Interviewer: The target is the copper resistance protein CopZ from Betaproteobacteria.

Target sequence: MKKIALLLAASCVSFAAFAHEYKAGEIRVVHPFSVPTLPGKDVGTVYIGLENKGAQADQLIAATSDRAARVEIHTMSMEGDVMKMRQVPELEVKGGETIKMKPGMGYHLMIFGVKQPLKVGDKFPLKLQFKKSGAVEVSVMVQEREAGAKAAEGHFH

Starting minibinder: DRRRAERLSRLYRRFQELAQEAVRELRRLAPRRKMSAEEFQLLASEAMFYFYSMLSRQLAGGGETVTELQARFAQ

This is the structural model for those sequences.
């Protein structure tokens, strides 16, 4: 009885974790989430975890979504006293590397021309294109910023 | 045309200036409010996102993107 209950509990936890994970070849895409759009704005952000289980580097080179007109890969950095947000043509994930996007500094996806405001609880598709691993469609969950970041972090450990 | 390019350049620079002013004000307030570096970076990124979003709305329907303006006029 106790061994069966433990196995079922472990299985439930593992299954719930996989509900927010996607695979493209050797790339694992972890807990894609977005945050609510600002009132009256048609731009949003998406944060994803990328884990390269393979030995060779790969690159995220494009993304699209039916929820928006355009998706771009961006980075936010501080250069001296000036904060800069820049589009990058690709995001490299080295063999064995894990990249964790979160609100604040670093990489994120920008979505432009968002067709309906994003509200907590919404889900929308996002198609990611990797140079070597090909395309994968993921479901982005709209969460409050802190809750999304905490849930995403839980998937990595 | 040239007139459109000049208007777009002025629009981009105005929004960039506003975004950097907001970041500078947050930097000035951070020690007085005892903000952690992480809190400052989060709030500063939200300010950048806000102004980027405002500029994107100003361009809606015109075919230009904030990223294209940034590439063209950020020098």
């Amino acid at each position: 009885m106790k061994k069966i209950a433990l196995l079922l509990a472990a299985s439930c936890v593992s299954f719930a974790a996989f509900a927010h994970e996607y695979k493209a070849g050797e790339i694992r895409v972890v807990h894609p989430f977005s945050v609510p759009t600002l009132p009256g704005k048609d731009v949003g952000t998406v944060y994803i975890g990328l884990e390269n289980k393979g030995a060779q580097a790969d690159q995220l080179i494009a993304a699209t979504s039916d929820r928006a007109a355009r998706v771009e890969i961006h980075t936010m950095s501080m250069e001296g006293d000036v904060m800069k947000m820049r589009q990058v043509p690709e995001l490299e994930v080295k063999g064995g590397e894990t990249i964790k996007m979160k609100p604040g500094m670093g990489y994120h996806l920008m979505i432009f021309g968002v067709k309906q405001p994003l509200k907590v609880g919404d889900k929308f598709p996002l198609k990611l294109q990797f140079k070597k691993s090909g395309a994968v469609e993921v479901s982005v969950m709209v969460q409050e910023r802190e809750a999304g970041a905490k849930a995403a972090e839980g998937h990595f450990h | 045309d040239r007139r459109r390019a000049e208007r777009l350049s002025r629009l981009y620079r105005r929004f960039q200036e506003l975004a950097q002013e907001a970041v500078r004000e947050l930097r000035r307030l951070a020690p007085r409010r005892k903000m952690s570096a992480e809190e400052f970076q989060l709030l500063a990124s939200e300010a950048m996102f806000y102004f980027y979003s405002m500029l994107s709305r100003q361009l809606a329907g015109g075919g230009e993107t904030v990223t294209e303006l940034q590439a063209r006029f950020a020098q």

Designer: Every structure and effect here is computed from a model of the interface, not measured.

Interviewer: Q20S and R27Y alter binder residues that hydrogen-bond to the target backbone at Met83 and Asp81, respectively. What is the net effect on binding?

Designer: A large predicted loss, so the starting design remains the reference. No reliable complex emerges. Serine may be too short to reach the backbone, though tyrosine could share the blame.

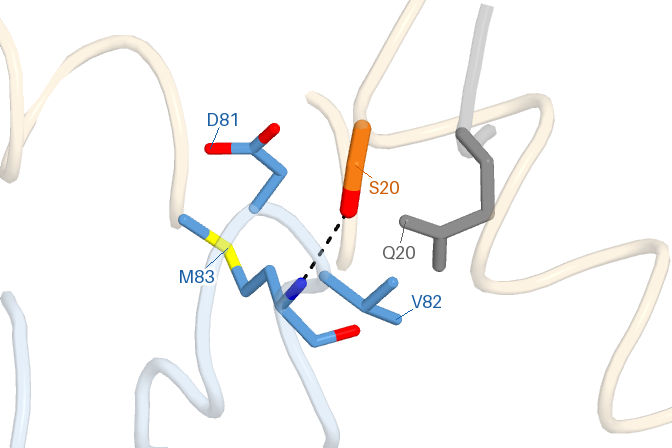
Q20S near target Asp81, Val82 and Met83, with the old side chain gray, the new one orange and target residues blue. Throughout, dashed lines are the polar contacts of just the one model drawn; the text goes by what most predictions agree on, which may be fewer bonds.

Interviewer: Take F49I with F73L. Phe49 lies against target Leu38, Val43, Gly44, Thr45 and Met110, while Phe73 has no lasting contact. How does this mutant bind?

Designer: More tightly, the model predicts, and it becomes the reference. Ile49 keeps target Thr45 and Met110 and reaches Met76 and Met85; Leu73 stays off the interface. A compact, branched side chain may fit better among these methionines, though neither substitution is tested alone.

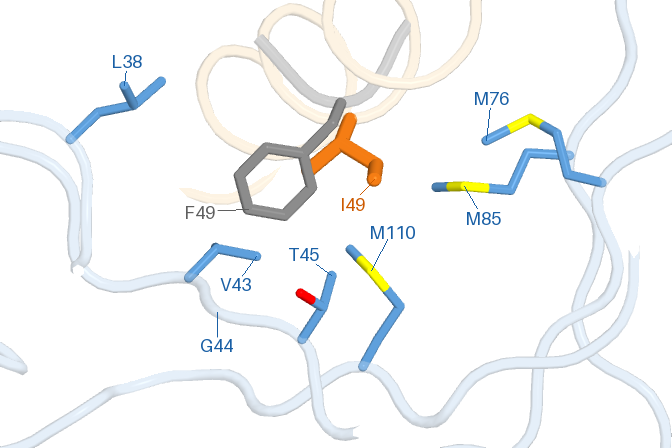
F49I with target Leu38, Val43, Thr45, Met76, Met85 and Met110.

Interviewer: In S45A with R57K, Ser45 touches target Met76 and Gly104, and Arg57 grazes Gly40 and Asp42. Is the pair affinity-enhancing, affinity-reducing or neutral?

Designer: About neutral in the prediction, so the reference stands. Ala45 keeps both contacts, and Lys57 brushes target Gly40. Small size probably matters more at binder position 45 than the hydroxyl does.

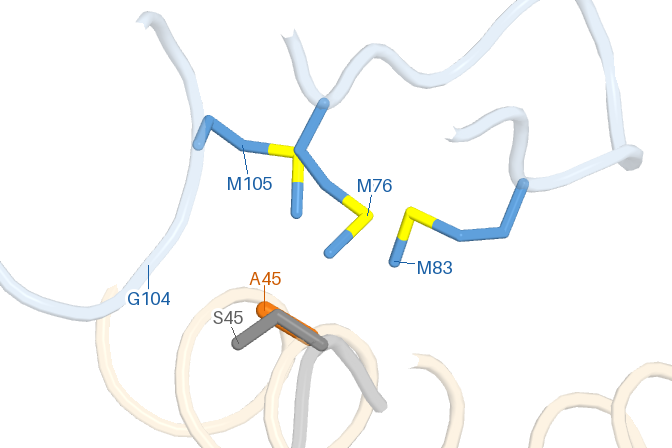
S45A beside target Met76, Met83, Gly104 and Met105.

Interviewer: Phe40 rests on target Met78, and Thr65, in a binder loop, on target Arg70. What do F40I and T65E do?

Designer: They impair predicted binding and are dropped. Neither new residue holds a contact, and the binder's first helix trades partners around target Asp81 and Met83. Isoleucine may lack the ring's reach, and glutamate forms no salt bridge with the arginine.

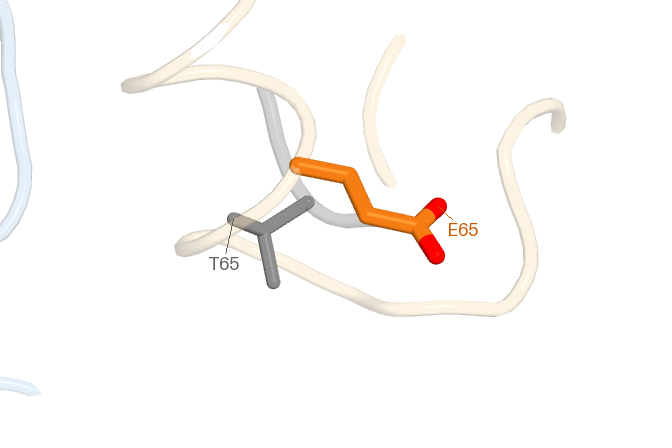
T65E, with the old binder laid onto the new pose and no target residue close enough to draw.

Interviewer: V23P changes a residue skimming target Asp81 and Met83, and M48L one nestled against Met76 and Met83. What is the net effect?

Designer: A large computed loss, with no dependable pose, so neither is kept. Proline probably disrupts the first helix, which obscures leucine's effect.

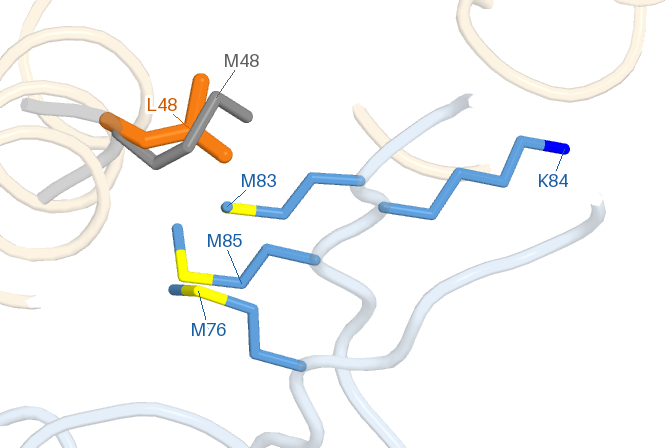
M48L among target Met76, Met83, Lys84 and Met85.

Interviewer: Consider Q20V with T67K. Gln20 bonds to the target's Met83 backbone; Thr67 hydrogen-bonds to its Glu72 and touches Gln87. How does the mutant compare?

Designer: It is predicted to bind far more weakly and is set aside. Val20 meets target Val82, Lys67 only grazes Gln87, and both hydrogen bonds vanish. The binder's Arg27, Phe40 and Gln41 also lose interactions, suggesting that those bonds help seat it.

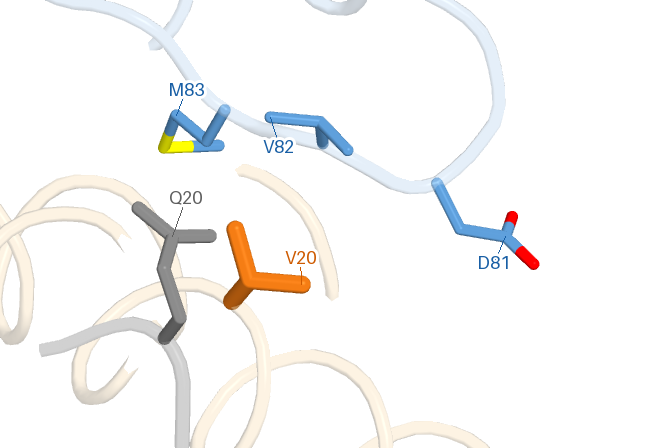
Q20V beside target Asp81, Val82 and Met83.

Interviewer: Glu38 forms a salt bridge with target Lys102, and Thr65 touches target Arg70. How would you classify E38Q with T65E?

Designer: Strongly affinity-reducing, as modelled, so the reference holds. Uncharged Gln38 scarcely reaches the lysine, Glu65 again finds no partner, and binder Thr67 loses its bond to target Glu72. Both mutants carrying T65E fare poorly, making it suspect, although the lost salt bridge may matter too.

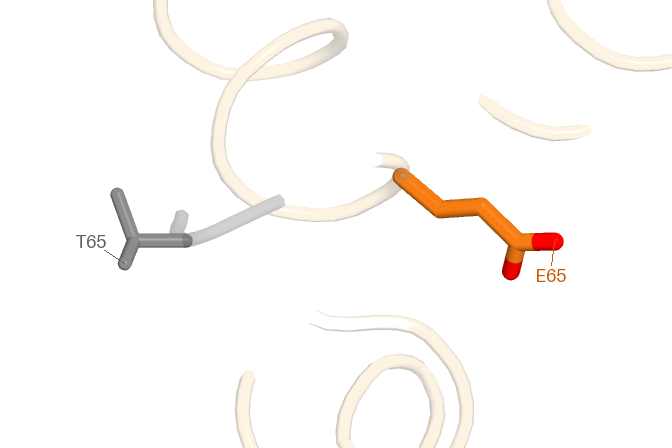
T65E, with the old binder superimposed on the new pose and no target residue near enough to show.

Interviewer: Arg27 bonds to the target's Asp81 backbone, and Leu42 leans on its Pro103 and Arg145. What do R27M and L42V do?

Designer: They leave predicted binding about unchanged and are not adopted. Met27 lies against target Met78 and Asp81, and Val42 keeps leucine's partners, while binder Phe40 and Tyr50 lose contacts with target Met78 and Lys41. The arginine's hydrogen bond appears replaceable.

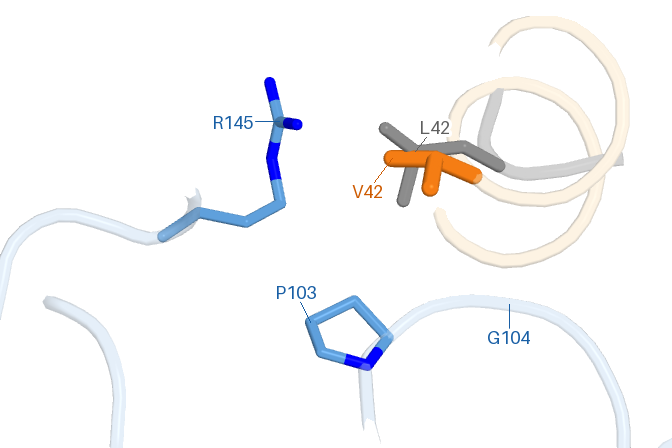
L42V near target Pro103, Gly104 and Arg145.

Interviewer: Ser45 sits against target Met76 and Gly104, and Tyr50 against Leu38 and Lys41. What is the net effect of S45P with Y50A?

Designer: A large predicted loss, and both are discarded. The model finds no convincing arrangement. Proline likely distorts the main binding helix, while alanine offers little to pack with.

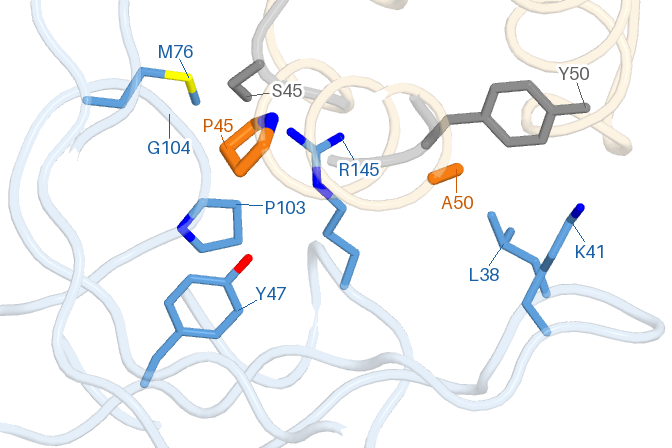
S45P and Y50A with target Leu38, Lys41, Met76, Pro103, Gly104 and Arg145.

Interviewer: Tyr52 contacts target His74, Met85 and Phe112, and Gln70 bonds to the Met85 backbone. How does the mutant with Y52F and Q70D bind?

Designer: More weakly than the reference, by prediction, so it is not kept. Phe52 retains only target Met85, and Asp70 has no stable partner. Tyrosine's hydroxyl may help position its ring, but this pair cannot establish that.

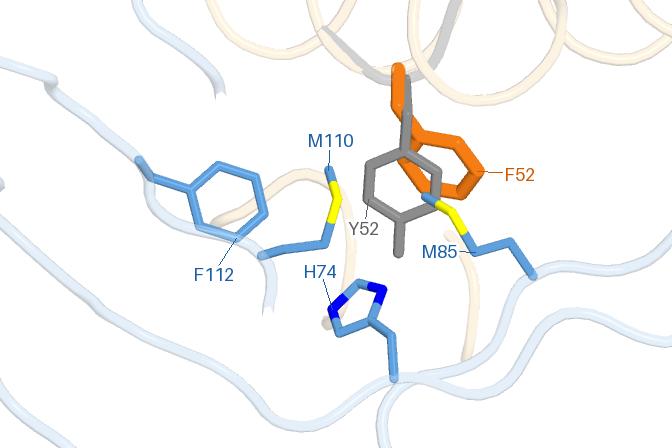
Y52F among target His74, Met85, Met110 and Phe112.

Interviewer: E46G replaces the salt-bridge partner of target Arg145, and Q70F the residue bonded to target Met85. How do they classify?

Designer: Affinity-reducing in the model, and the reference stays. Neither new residue keeps a contact. Glycine removes a complementary charge and probably loosens the helix, while phenylalanine cannot make glutamine's hydrogen bond.

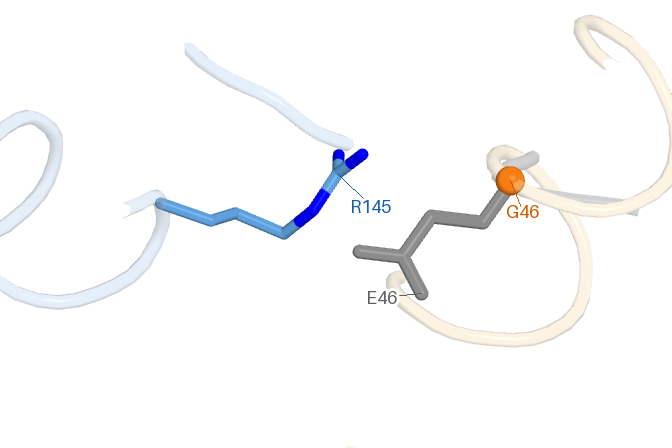
E46G opposite target Arg145.

Interviewer: Leu42 touches target Pro103 and Arg145, and Tyr50 touches target Leu38 and Lys41. What do L42S and Y50L do?

Designer: They enhance predicted binding, giving a new reference. Ser42 still touches the proline and now hydrogen-bonds to the arginine. Leu50 keeps only target Leu38, and binder Ile49 leaves target Met76. A small polar group plausibly suits the arginine better, though the credit belongs to the pair.

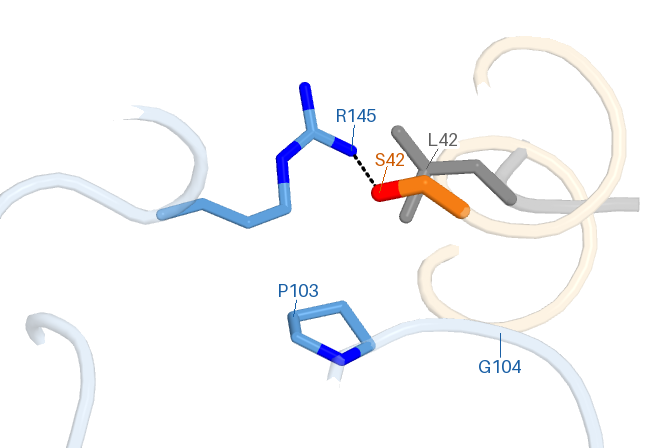
L42S beside target Pro103, Gly104 and Arg145.

Interviewer: Met48 lies against target Met76 and Met83; Thr67 bonds to target Glu72 and touches Gln87. What is the net effect of M48F with T67V?

Designer: A large predicted loss, so neither carries forward. Phe48 adds target Met85, but Val67, lacking a hydroxyl, keeps only Gln87. Other contacts rearrange, with binder Thr65 leaving target Arg70. The lost hydrogen bond or the rigid ring may unsettle the fit.

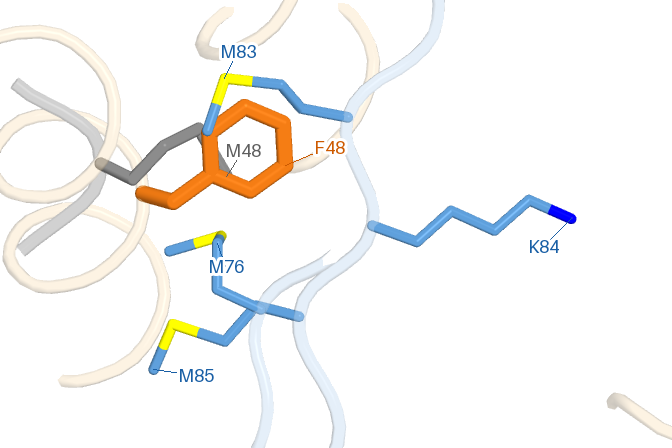
M48F among target Met76, Met83, Lys84 and Met85.

Interviewer: Ser53 touches target Lys41 and Val43, and Gln70 bonds to the target's Met85 backbone. How does S53N with Q70D compare?

Designer: It is predicted to bind far more tightly and becomes the reference. Asn53 keeps serine's contacts and adds hydrogen bonds to the target backbone at Asp42 and Val43. Binder Ser56 gains a bond to target Asp42 and Val66 reaches Phe112, although binder Arg27 and Leu50 lose interactions. Asp70 only brushes target Met85 and appeared earlier in a weaker mutant, so asparagine's amide is the likelier cause.

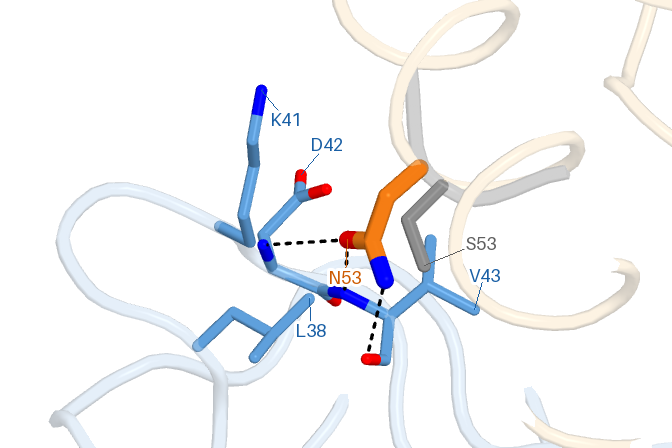
S53N with target Leu38, Lys41, Asp42 and Val43.

Interviewer: L69I and A74G change third-helix residues with no lasting target contact. How would you classify them?

Designer: Strongly affinity-reducing by prediction, and they are dropped. Neither new residue engages the target, so contacts don't explain it. Both favor helices less than the originals, which might destabilize the binder.

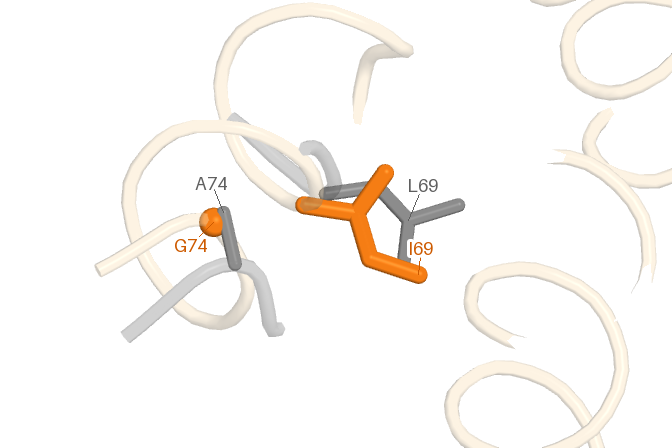
A74G and L69I, with no target residue close enough to draw.

Interviewer: Ser42 touches target Pro103 and bonds to Arg145, while Ala71 has no steady contact. What do S42E and A71V do?

Designer: They greatly impair predicted binding and are not kept. Glu42 forms a salt bridge with target Arg145, and Val71 makes no contact. Despite gains elsewhere, binder Glu46 loses that arginine, Phe40 loses target Met78, and Ile49 loses Met85. The glutamates may compete, or valine may disturb its helix.

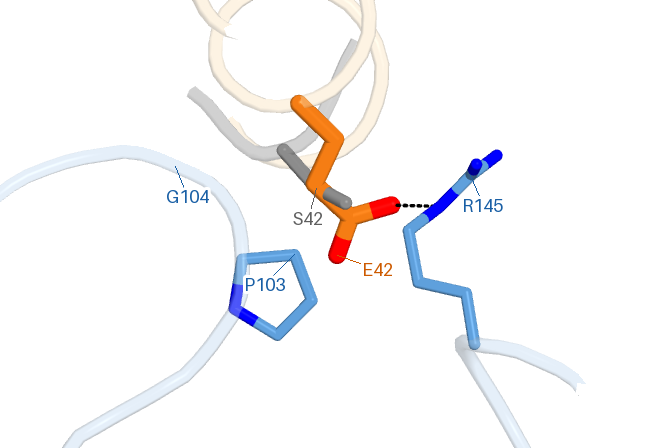
S42E near target Pro103, Gly104 and Arg145.

Interviewer: Which design is best overall?

Designer: The one carrying L42S, F49I, Y50L, S53N, Q70D and F73L. It has a confidently modelled interface and far better predicted binding than the start.

Final sequence: DRRRAERLSRLYRRFQELAQEAVRELRRLAPRRKMSAEEFQSLASEAMILFYNMLSRQLAGGGETVTELDARLAQ

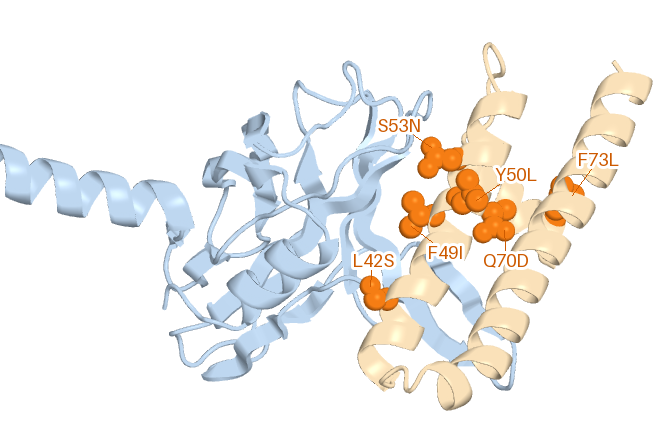
The final complex, with the target pale blue, the binder pale orange and side chains that differ from the start as orange spheres.

Interviewer: What does this target want from a binder?

Designer: The predictions favor an intact second helix with a largely hydrophobic center: Met48, Ile49 and Tyr52 against the target's methionines, His74 and Phe112, with Phe40 on target Met78 and a small residue at binder position 45.

Around that, they favor well-placed polar groups. Binder Asn53 bonds to the target backbone at Asp42 and Val43, Gln20 to the backbone of target Met83, and Thr67 to target Glu72. Binder Ser42 and Glu46 meet target Arg145, and Glu38 pairs with target Lys102.

They disfavor proline or glycine in the binder's helices, glutamate at its position 65, and giving up the hydrogen bonds at 20 and 67. An extra salt bridge or contact need not help. Because every mutant changes two residues, each single-position preference remains an inference.